The target is an anti-sigma factor antagonist from the Terrabacteria group: MEFGEQDAGTYMTLAPEGRLNLISAPPLKARVDDLVREGRTRVVVDLGAVDHIDSSGLGALVGGLKAARQAGGDLRIARAGEQVRAVLKLTNLDRILVPYRTVEEAGHDW

The starting binder is an antibody Fv: VH: QVQLVQSGAEVKKPGASVKVSCKASGYTFTSFQIHWVRQAPGQGLEWMGYIDPKDGETKYNEKFKGKATMTSDTSASTAYMELSSLRSDDTAVYYCARFLDRYDIYFAYWGQGTTVTVSS VL: DIVMTQSPSTLSASVGDRVTITCKASQSVLFLFAWYQQKPGKAPKLLISDATDLQSGVPSRFSGSGSGTEFTLTISSLQPDDFATYFCQQYLLVPYTFGQGTKLEIK

Predicted structure:
């Protein structure tokens, strides 16, 4: 699983690519957990290069959100494509994983 | 304190319609979806759908499309569910419900339920 | 739709007993799973969210476990107040679905 990482100072950005599914979701979740353990509890997941998400991918995002919030931070998503936004809406998860237009907008108040 | 207070019991004949209300208090009404859940006598719970008072958006369980219509009145902090073309198998208790907090997706707040009885 | 199947449908037990109720999902719901208690004529009451998280004000004798497709509600020492019907629910996918219920009766 390849994904970019960027330290924006007050938050970390993770940028997975391709499909977020049973195979690719666990490494993403594990990295969020590591960041939280290291005290980096503010995370933006840049979904701009993600073209497909399924229930495993959703679980990783929601699980990461829960971990970050339990540690006093948050997990936000940015640049979600059409399929990802449709899945979030279909599952009613767009209420808790608000798809920001840009990474900067997602991190604006951090 | 969050409260959801529903309208009283209704007895209807087949073919009629009924509109159940759910008046919310203790929070900003437009910040949370109102969900509807039905329970037939002696049966389990069925999720029917939601309305988002912020913009009027609805989502229906396919089973209840065409049967249920969900609306809201933000000035009255009240959500409504109308059931049309009632049949005897629409006899149930209907609950409105809300998530615990805006970051949660499980039902912590419930109305007291409205019994709708459809009898010939 | 994700089918939630509870077992047993009815459980007879005595005050002080340890009881276990199980719920199976027809596909993985990860940890997005809740338990509710319902007494006759009352609305459901949320007991446990996210499979294991005990809600505020719920006695510590209640616990939840499991993930994926199989989940368990345990009451370590039954009290008179615990005789009720219990429902499981998944909230990973819309439509949200509930188990058919387990009625816990006094023996």
């Amino acid at each position: 699983m390849e994904f970019g990482e960027q330290d924006a100072g007050t938050y970390m950005t993770l940028a997975p690519e391709g499909r977020l599914n049973l195979i690719s979701a666990p490494p993403l979740k594990a990295r969020v957990d590591d960041l939280v353990r290291e005290g980096r509890t503010r995370v933006v997941v840049d979904l701009g290069a993600v073209d497909h998400i399924d229930s495993s991918g959703l679980g990783a995002l929601v699980g990461g959100l829960k971990a970050a919030r339990q540690a006093g931070g948050d997990l936000r998503i940015a640049r979600a494509g059409e399929q990802v936004r449709a899945v979030l809406k279909l599952t009613n998860l767009d209420r808790i994983l608000v798809p920001y237009r840009t990474v900067e907008e997602a991190g604006h108040d951090w | 304190q969050v409260q959801l207070v529903q309208s009283g019991a209704e007895v209807k004949k087949p073919g009629a319609s009924v509109k159940v209300s759910c008046k919310a208090s203790g929070y900003t009404f437009t910040s949370f979806q109102i969900h509807w859940v039905r329970q037939a006598p002696g049966q389990g719970l069925e999720w029917m759908g939601y309305i988002d008072p912020k913009d009027g958006e609805t989502k229906y369980n396919e089973k209840f499309k065409g049967k249920a219509t969900m609306t809201s009145d933000t000035s009255a902090s009240t959500a409504y569910m109308e059931l049309s073309s009632l049949r005897s198998d629409d006899t149930a208790v209907y609950y409105c419900a809300r998530f615990l907090d805006r970051y949660d997706i499980y039902f912590a707040y419930w109305g007291q339920g409205t019994t709708v009885t459809v009898s010939s | 739709d994700i089918v939630m199947t509870q077992s047993p449908s009815t459980l007879s037990a005595s005050v002080g007993d340890r009881v276990t109720i199980t719920c199976k999902a027809s596909q993985s719901v990860l940890f997005l799973f809740a338990w509710y208690q319902q007494k006759p004529g009352k609305a459901p009451k949320l007991l446990i969210s996210d499979a294991t998280d005990l809600q505020s004000g719920v006695p510590s004798r209640f616990s939840g476990s499991g993930s994926g497709t199989e989940f368990t509600l345990t009451i370590s020492s039954l009290q008179p107040d615990d005789f009720a019907t219990y429902f499981c629910q998944q909230y990973l996918l819309v439509p949200y679905t509930f188990g058919q219920g387990t009625k816990l009766e006094i023996k």

The site combines a helical surface of the target, including G59, V62, G63, K66 and R69, with a stretch from K89 to I96 that passes from helix into loop. In the starting design, CDR-L1 and CDR-L2 face the helical surface, CDR-L3, CDR-H1 and CDR-H2 gather around target N92, and CDR-H3 reaches target R69 and R95. Binder residues are marked VH or VL, unmarked residues belong to the target, and numbering is sequential along each chain. All structures and effects on binding are computed predictions, not measurements. Each step modifies the working design, the best variant up to that point.

Step 1, VL F31L, is predicted to be damaging. The phenylalanine lies against target V62, G63 and K66, whereas the leucine variant cannot be placed with confidence. A broad ring may cover the flat patch at the glycine better than a branched side chain. The starting design is kept.

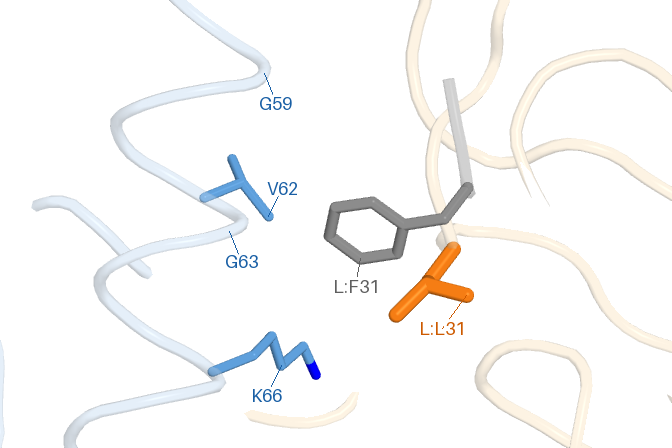
VL F31L is shown near target G59, V62, G63 and K66, with the old side chain gray, the new one orange and target residues blue. Only one of the repeated predictions is pictured each time, with dashes for its possible hydrogen bonds; the text follows the consensus of the predictions, so the two can differ.

Step 2, VL L30A, is expected to help. The leucine rests on target G59, which the alanine only grazes, and VH Y103 gains contact with target I96. A smaller side chain may let the Fv settle more comfortably against the helix. This variant becomes the working design.

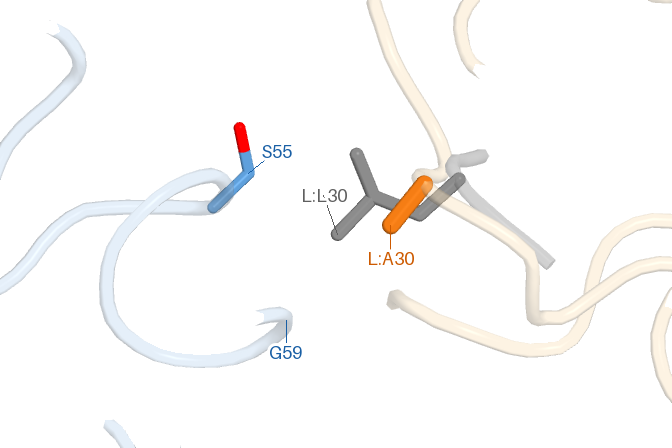
VL L30A is shown with target S55 and G59.

With VL D50I, step 3 is predicted to bind far more weakly. The aspartate lies against target K66 and forms a salt bridge with it, and the isoleucine variant has no reliable modelled placement. Loss of the charge pair is a likely cause, and the aspartate stays.

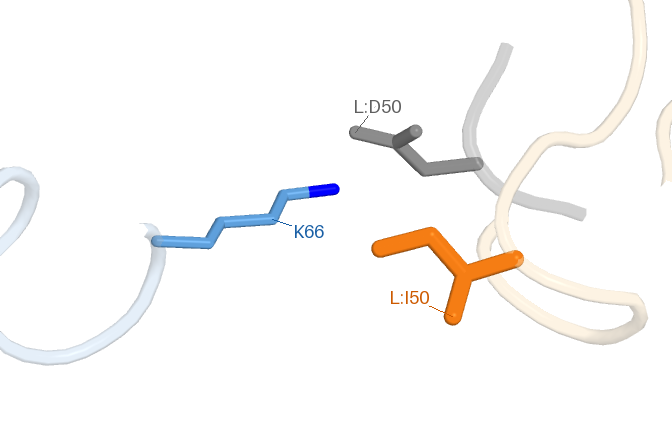
VL D50I is shown with target K66.

Step 4 pairs VH D104W with VL V94L and is predicted to be advantageous. VH D104 has no stable contact in the working design, while the tryptophan leans on target K66. VL L94 extends the valine's contact with target T91 to L90 and N92, although VH Y103 leaves target I96. Either larger side chain could account for the gain, and both are carried forward.

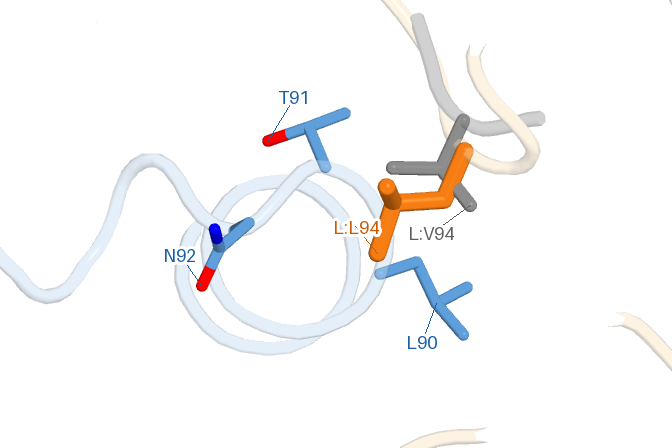
VL V94L is shown with target L90, T91 and N92.

Step 5, VL D53R, is expected to hurt badly. A salt bridge to target K66 gives way to a glancing contact with Q70. The reversed charge probably suits the neighborhood of this lysine poorly, and the replacement is dropped.

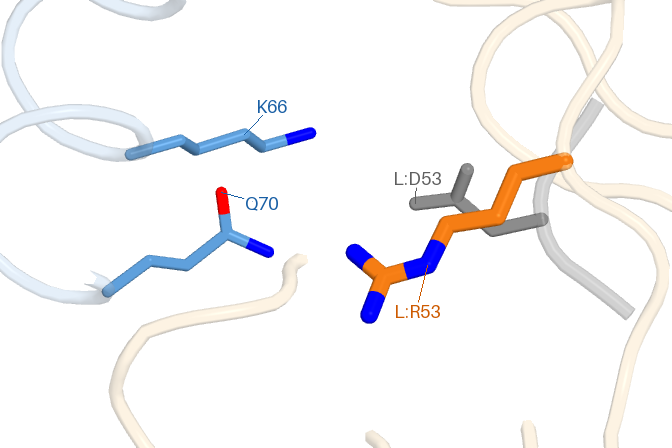
VL D53R is shown with target K66 and Q70.

In step 6, VH Y103R and VH I105Y together are predicted to be damaging. The new arginine still lies against target R69 but brings a like charge close to it. At VH 105, contact shifts from target L93 to I96. Repulsion, added bulk or both may be responsible, and neither replacement is kept.

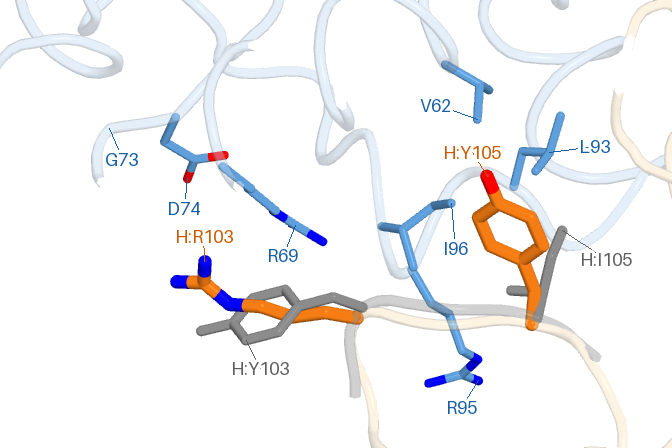
VH I105Y and VH Y103R are shown with target residues including R69, L93, R95 and I96.

Step 7 combines VH Y50T and VH Y103E, which are predicted to be tolerated, with little net change. VH 50 loses its packing and hydrogen bond with target N92, but VH K59 now bonds to N92 and lies against K89, perhaps compensating. The glutamate stays against target R69 and adds a backbone hydrogen bond to it. The working design is unchanged.

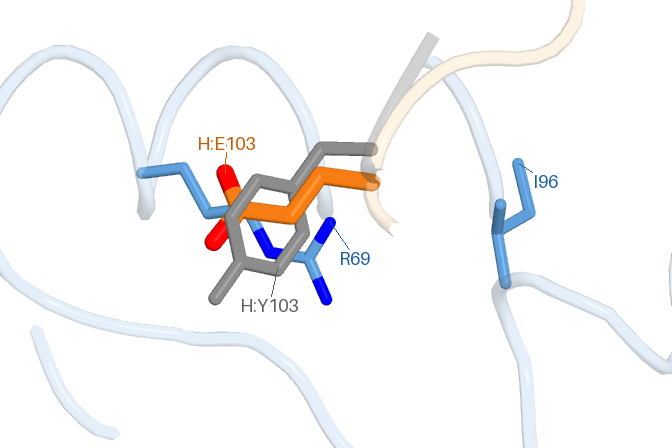
VH Y103E is shown with target R69 and I96.

Step 8 introduces VH K59D, VL S28N and VL F31N, and the variant is predicted to bind more weakly. VL N28 gains hydrogen bonding to target S55, while VH 59 loses only marginal contacts. VL N31 gives up the ring's packing on target V62 and G63, and CDR-L3 loses packing on L90 and T91. The lost packing plausibly outweighs the polar gain, and the set is discarded.

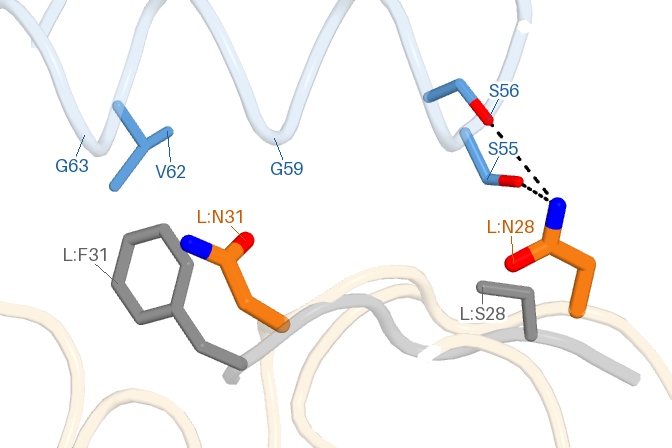
VL F31N and VL S28N are shown with target S55, S56, G59, V62 and G63.

Step 9, VH Q33E with VH R102Y, is predicted to be strongly damaging. The glutamate trades a hydrogen bond to target N92 for a salt bridge with R95, and the tyrosine bonds to the R95 backbone and rests on I96. Other contacts appear, including a bond from VH K59 to N92, but VL Y96 loses its own bond to N92 and VL L94 leaves L90. Disturbance around this loop may explain the result, and the pair is not adopted.

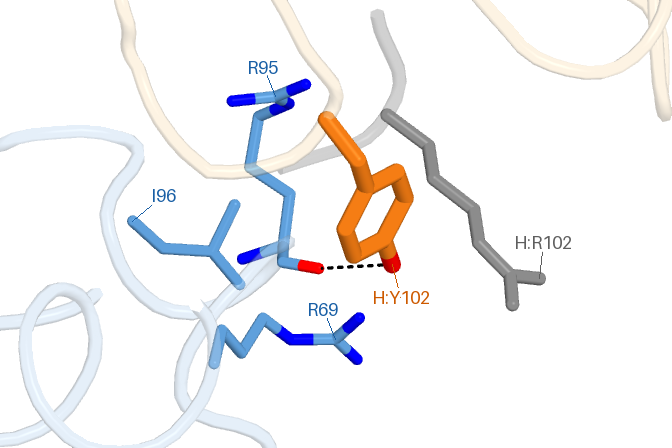
VH R102Y is shown with target R69, R95 and I96.

In step 10, VH Y50R, VL L93V and VL L94D are expected to hurt severely. The original residues between them cover target L90, T91 and N92, and the variant yields no trustworthy arrangement of the complex. Placing charges against this uncharged patch may be costly, though no single replacement can be blamed. None is retained.

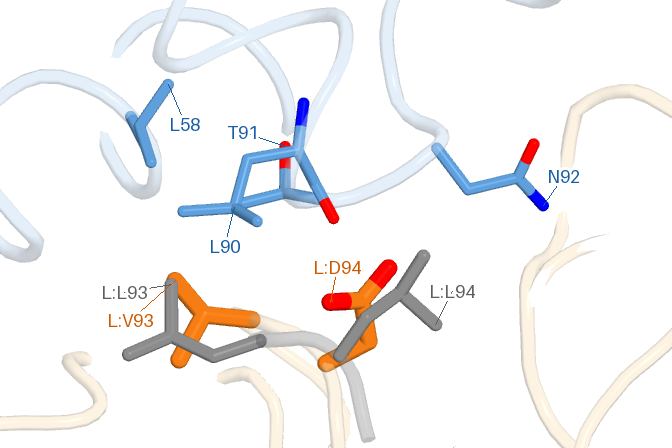
VL L94D and VL L93V are shown with target L58, L90, T91 and N92.

Step 11 makes VH H35L and VH F99Q, and much weaker binding is predicted. Both original side chains only skim target N92, yet VH Q33 and VL Y96 lose their hydrogen bonds to it, while new contacts form elsewhere. One or both may support the pocket around N92, and both stay in the working design.

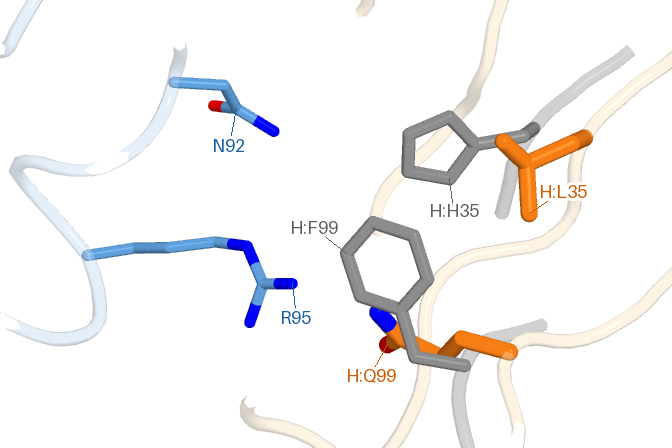
VH F99Q and VH H35L are shown with target N92 and R95.

Step 12, VH Q33D alone, is predicted to be highly damaging. As in step 9, the acid pairs with target R95 instead of N92, VL Y96 loses its bond to N92, and VL L94 leaves L90. An acid here appears to pull the interface out of register, so the glutamine is kept.

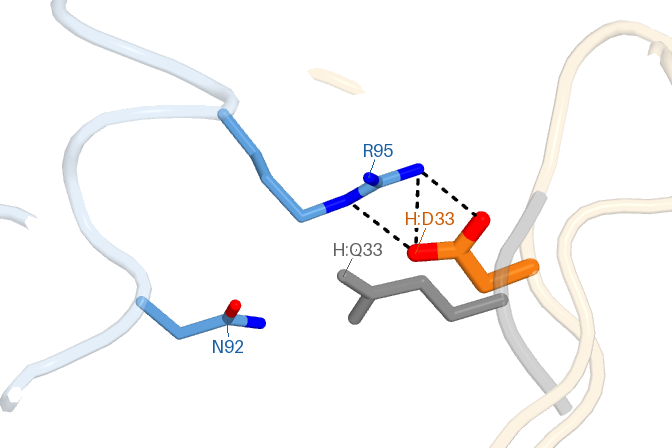
VH Q33D is shown with target N92 and R95.

Step 13 joins VH H35Y to VL D53E and is expected to hurt greatly. The glutamate preserves the salt bridge to target K66 and adds a hydrogen bond to Q70. The tyrosine bonds to target N92 while VL Y96 ceases to, which suggests crowding, although the two replacements are not separated. Both are set aside.

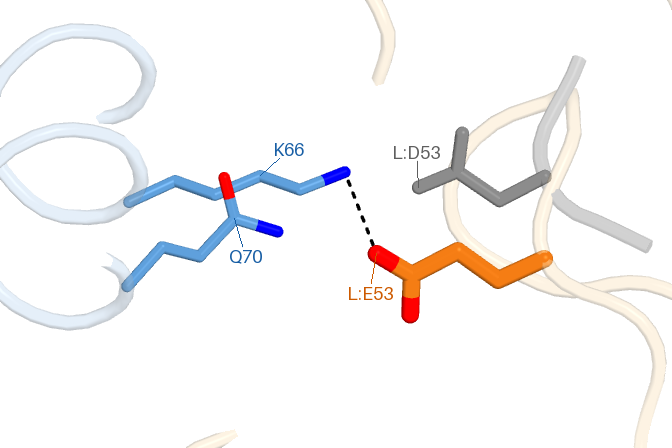
VL D53E is shown with target K66 and Q70.

Step 14, VH R102K, is predicted to be neutral. Both side chains merely brush target R95 and I96, so exchanging one long cation for another seems to alter little. The working design keeps arginine.

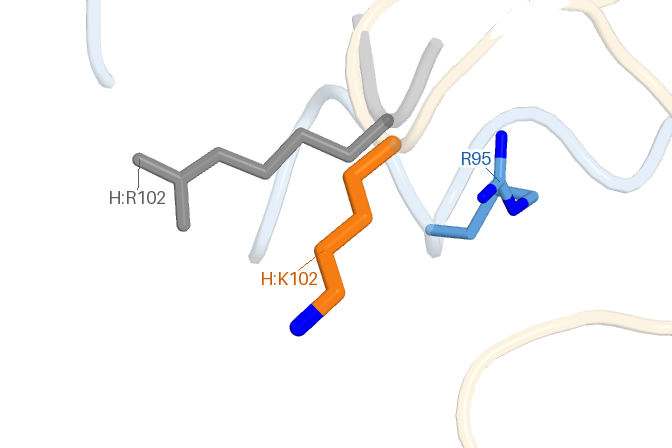
VH R102K is shown with target R95.

With VH R102Y and VL L93M, step 15 is predicted to bind more tightly. The tyrosine replaces a marginal contact with a hydrogen bond to the backbone of target R95. The methionine reaches target L90 as well as T91, and the backbones of VL L94 and target L90 now bond. Both replacements are carried forward. Their shares are unknown, but the result suggests that the tyrosine is not the main liability in step 9.

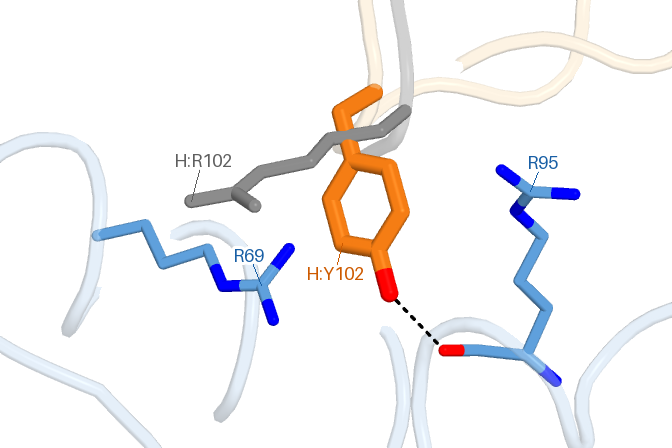
VH R102Y is shown with target R69 and R95.

Step 16 brings VH W104E, VH I105L and VL Y96N, a set predicted to be advantageous. VH 104 exchanges packing on target K66 and Q70 for a backbone hydrogen bond to R95, and VH 105, previously in slight contact, settles on N92 and I96. VL N96 keeps the bond to target N92, which loses VH Q33 and VH Y50 as partners but gains the backbones of VL Y91 and VL L92. A closer fit of the target loop against CDR-L3 may underlie the gain, and all three replacements are kept.

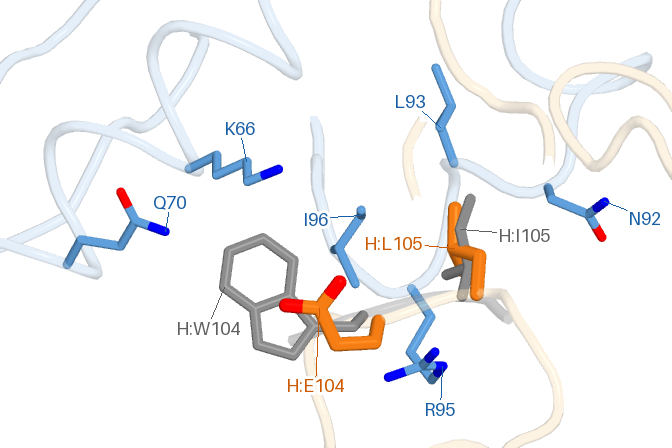
VH I105L and VH W104E are shown with target K66, Q70, N92, L93, R95 and I96.

The step 16 variant is the best overall, with a confidently modelled interface and predicted binding far tighter than at the start. It carries VH R102Y, D104E and I105L, together with VL L30A, L93M, V94L and Y96N.

Its sequence is: VH: QVQLVQSGAEVKKPGASVKVSCKASGYTFTSFQIHWVRQAPGQGLEWMGYIDPKDGETKYNEKFKGKATMTSDTSASTAYMELSSLRSDDTAVYYCARFLDYYELYFAYWGQGTTVTVSS VL: DIVMTQSPSTLSASVGDRVTITCKASQSVAFLFAWYQQKPGKAPKLLISDATDLQSGVPSRFSGSGSGTEFTLTISSLQPDDFATYFCQQYLMLPNTFGQGTKLEIK

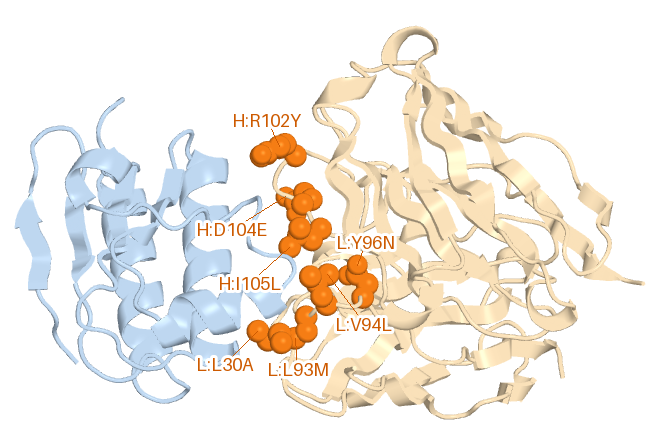
The final complex is shown with the target pale blue, the binder pale orange and side chains that differ from the start as orange spheres.

On the target's helical surface, the predictions favor acids at VL 50 and VL 53 to pair with K66, an aromatic ring at VL 31 over V62 and G63, and a small residue at VL 30. Around target L90 to N92, they favor sizeable nonpolar side chains at VL 93 and VL 94 and a hydrogen-bonding partner for N92 at VL 96. Near target R69, R95 and I96, the preferred combination has tyrosines at VH 102 and VH 103, glutamate at VH 104 and leucine at VH 105. These CDR3 preferences rest largely on grouped replacements.

The predictions disfavor removing either acid beside target K66, placing an acid at VH 33, and combinations that alter VH H35 or put a charge at VL 94. New salt bridges and hydrogen bonds elsewhere are not expected to rescue a variant that loses the bond between VL 96 and target N92.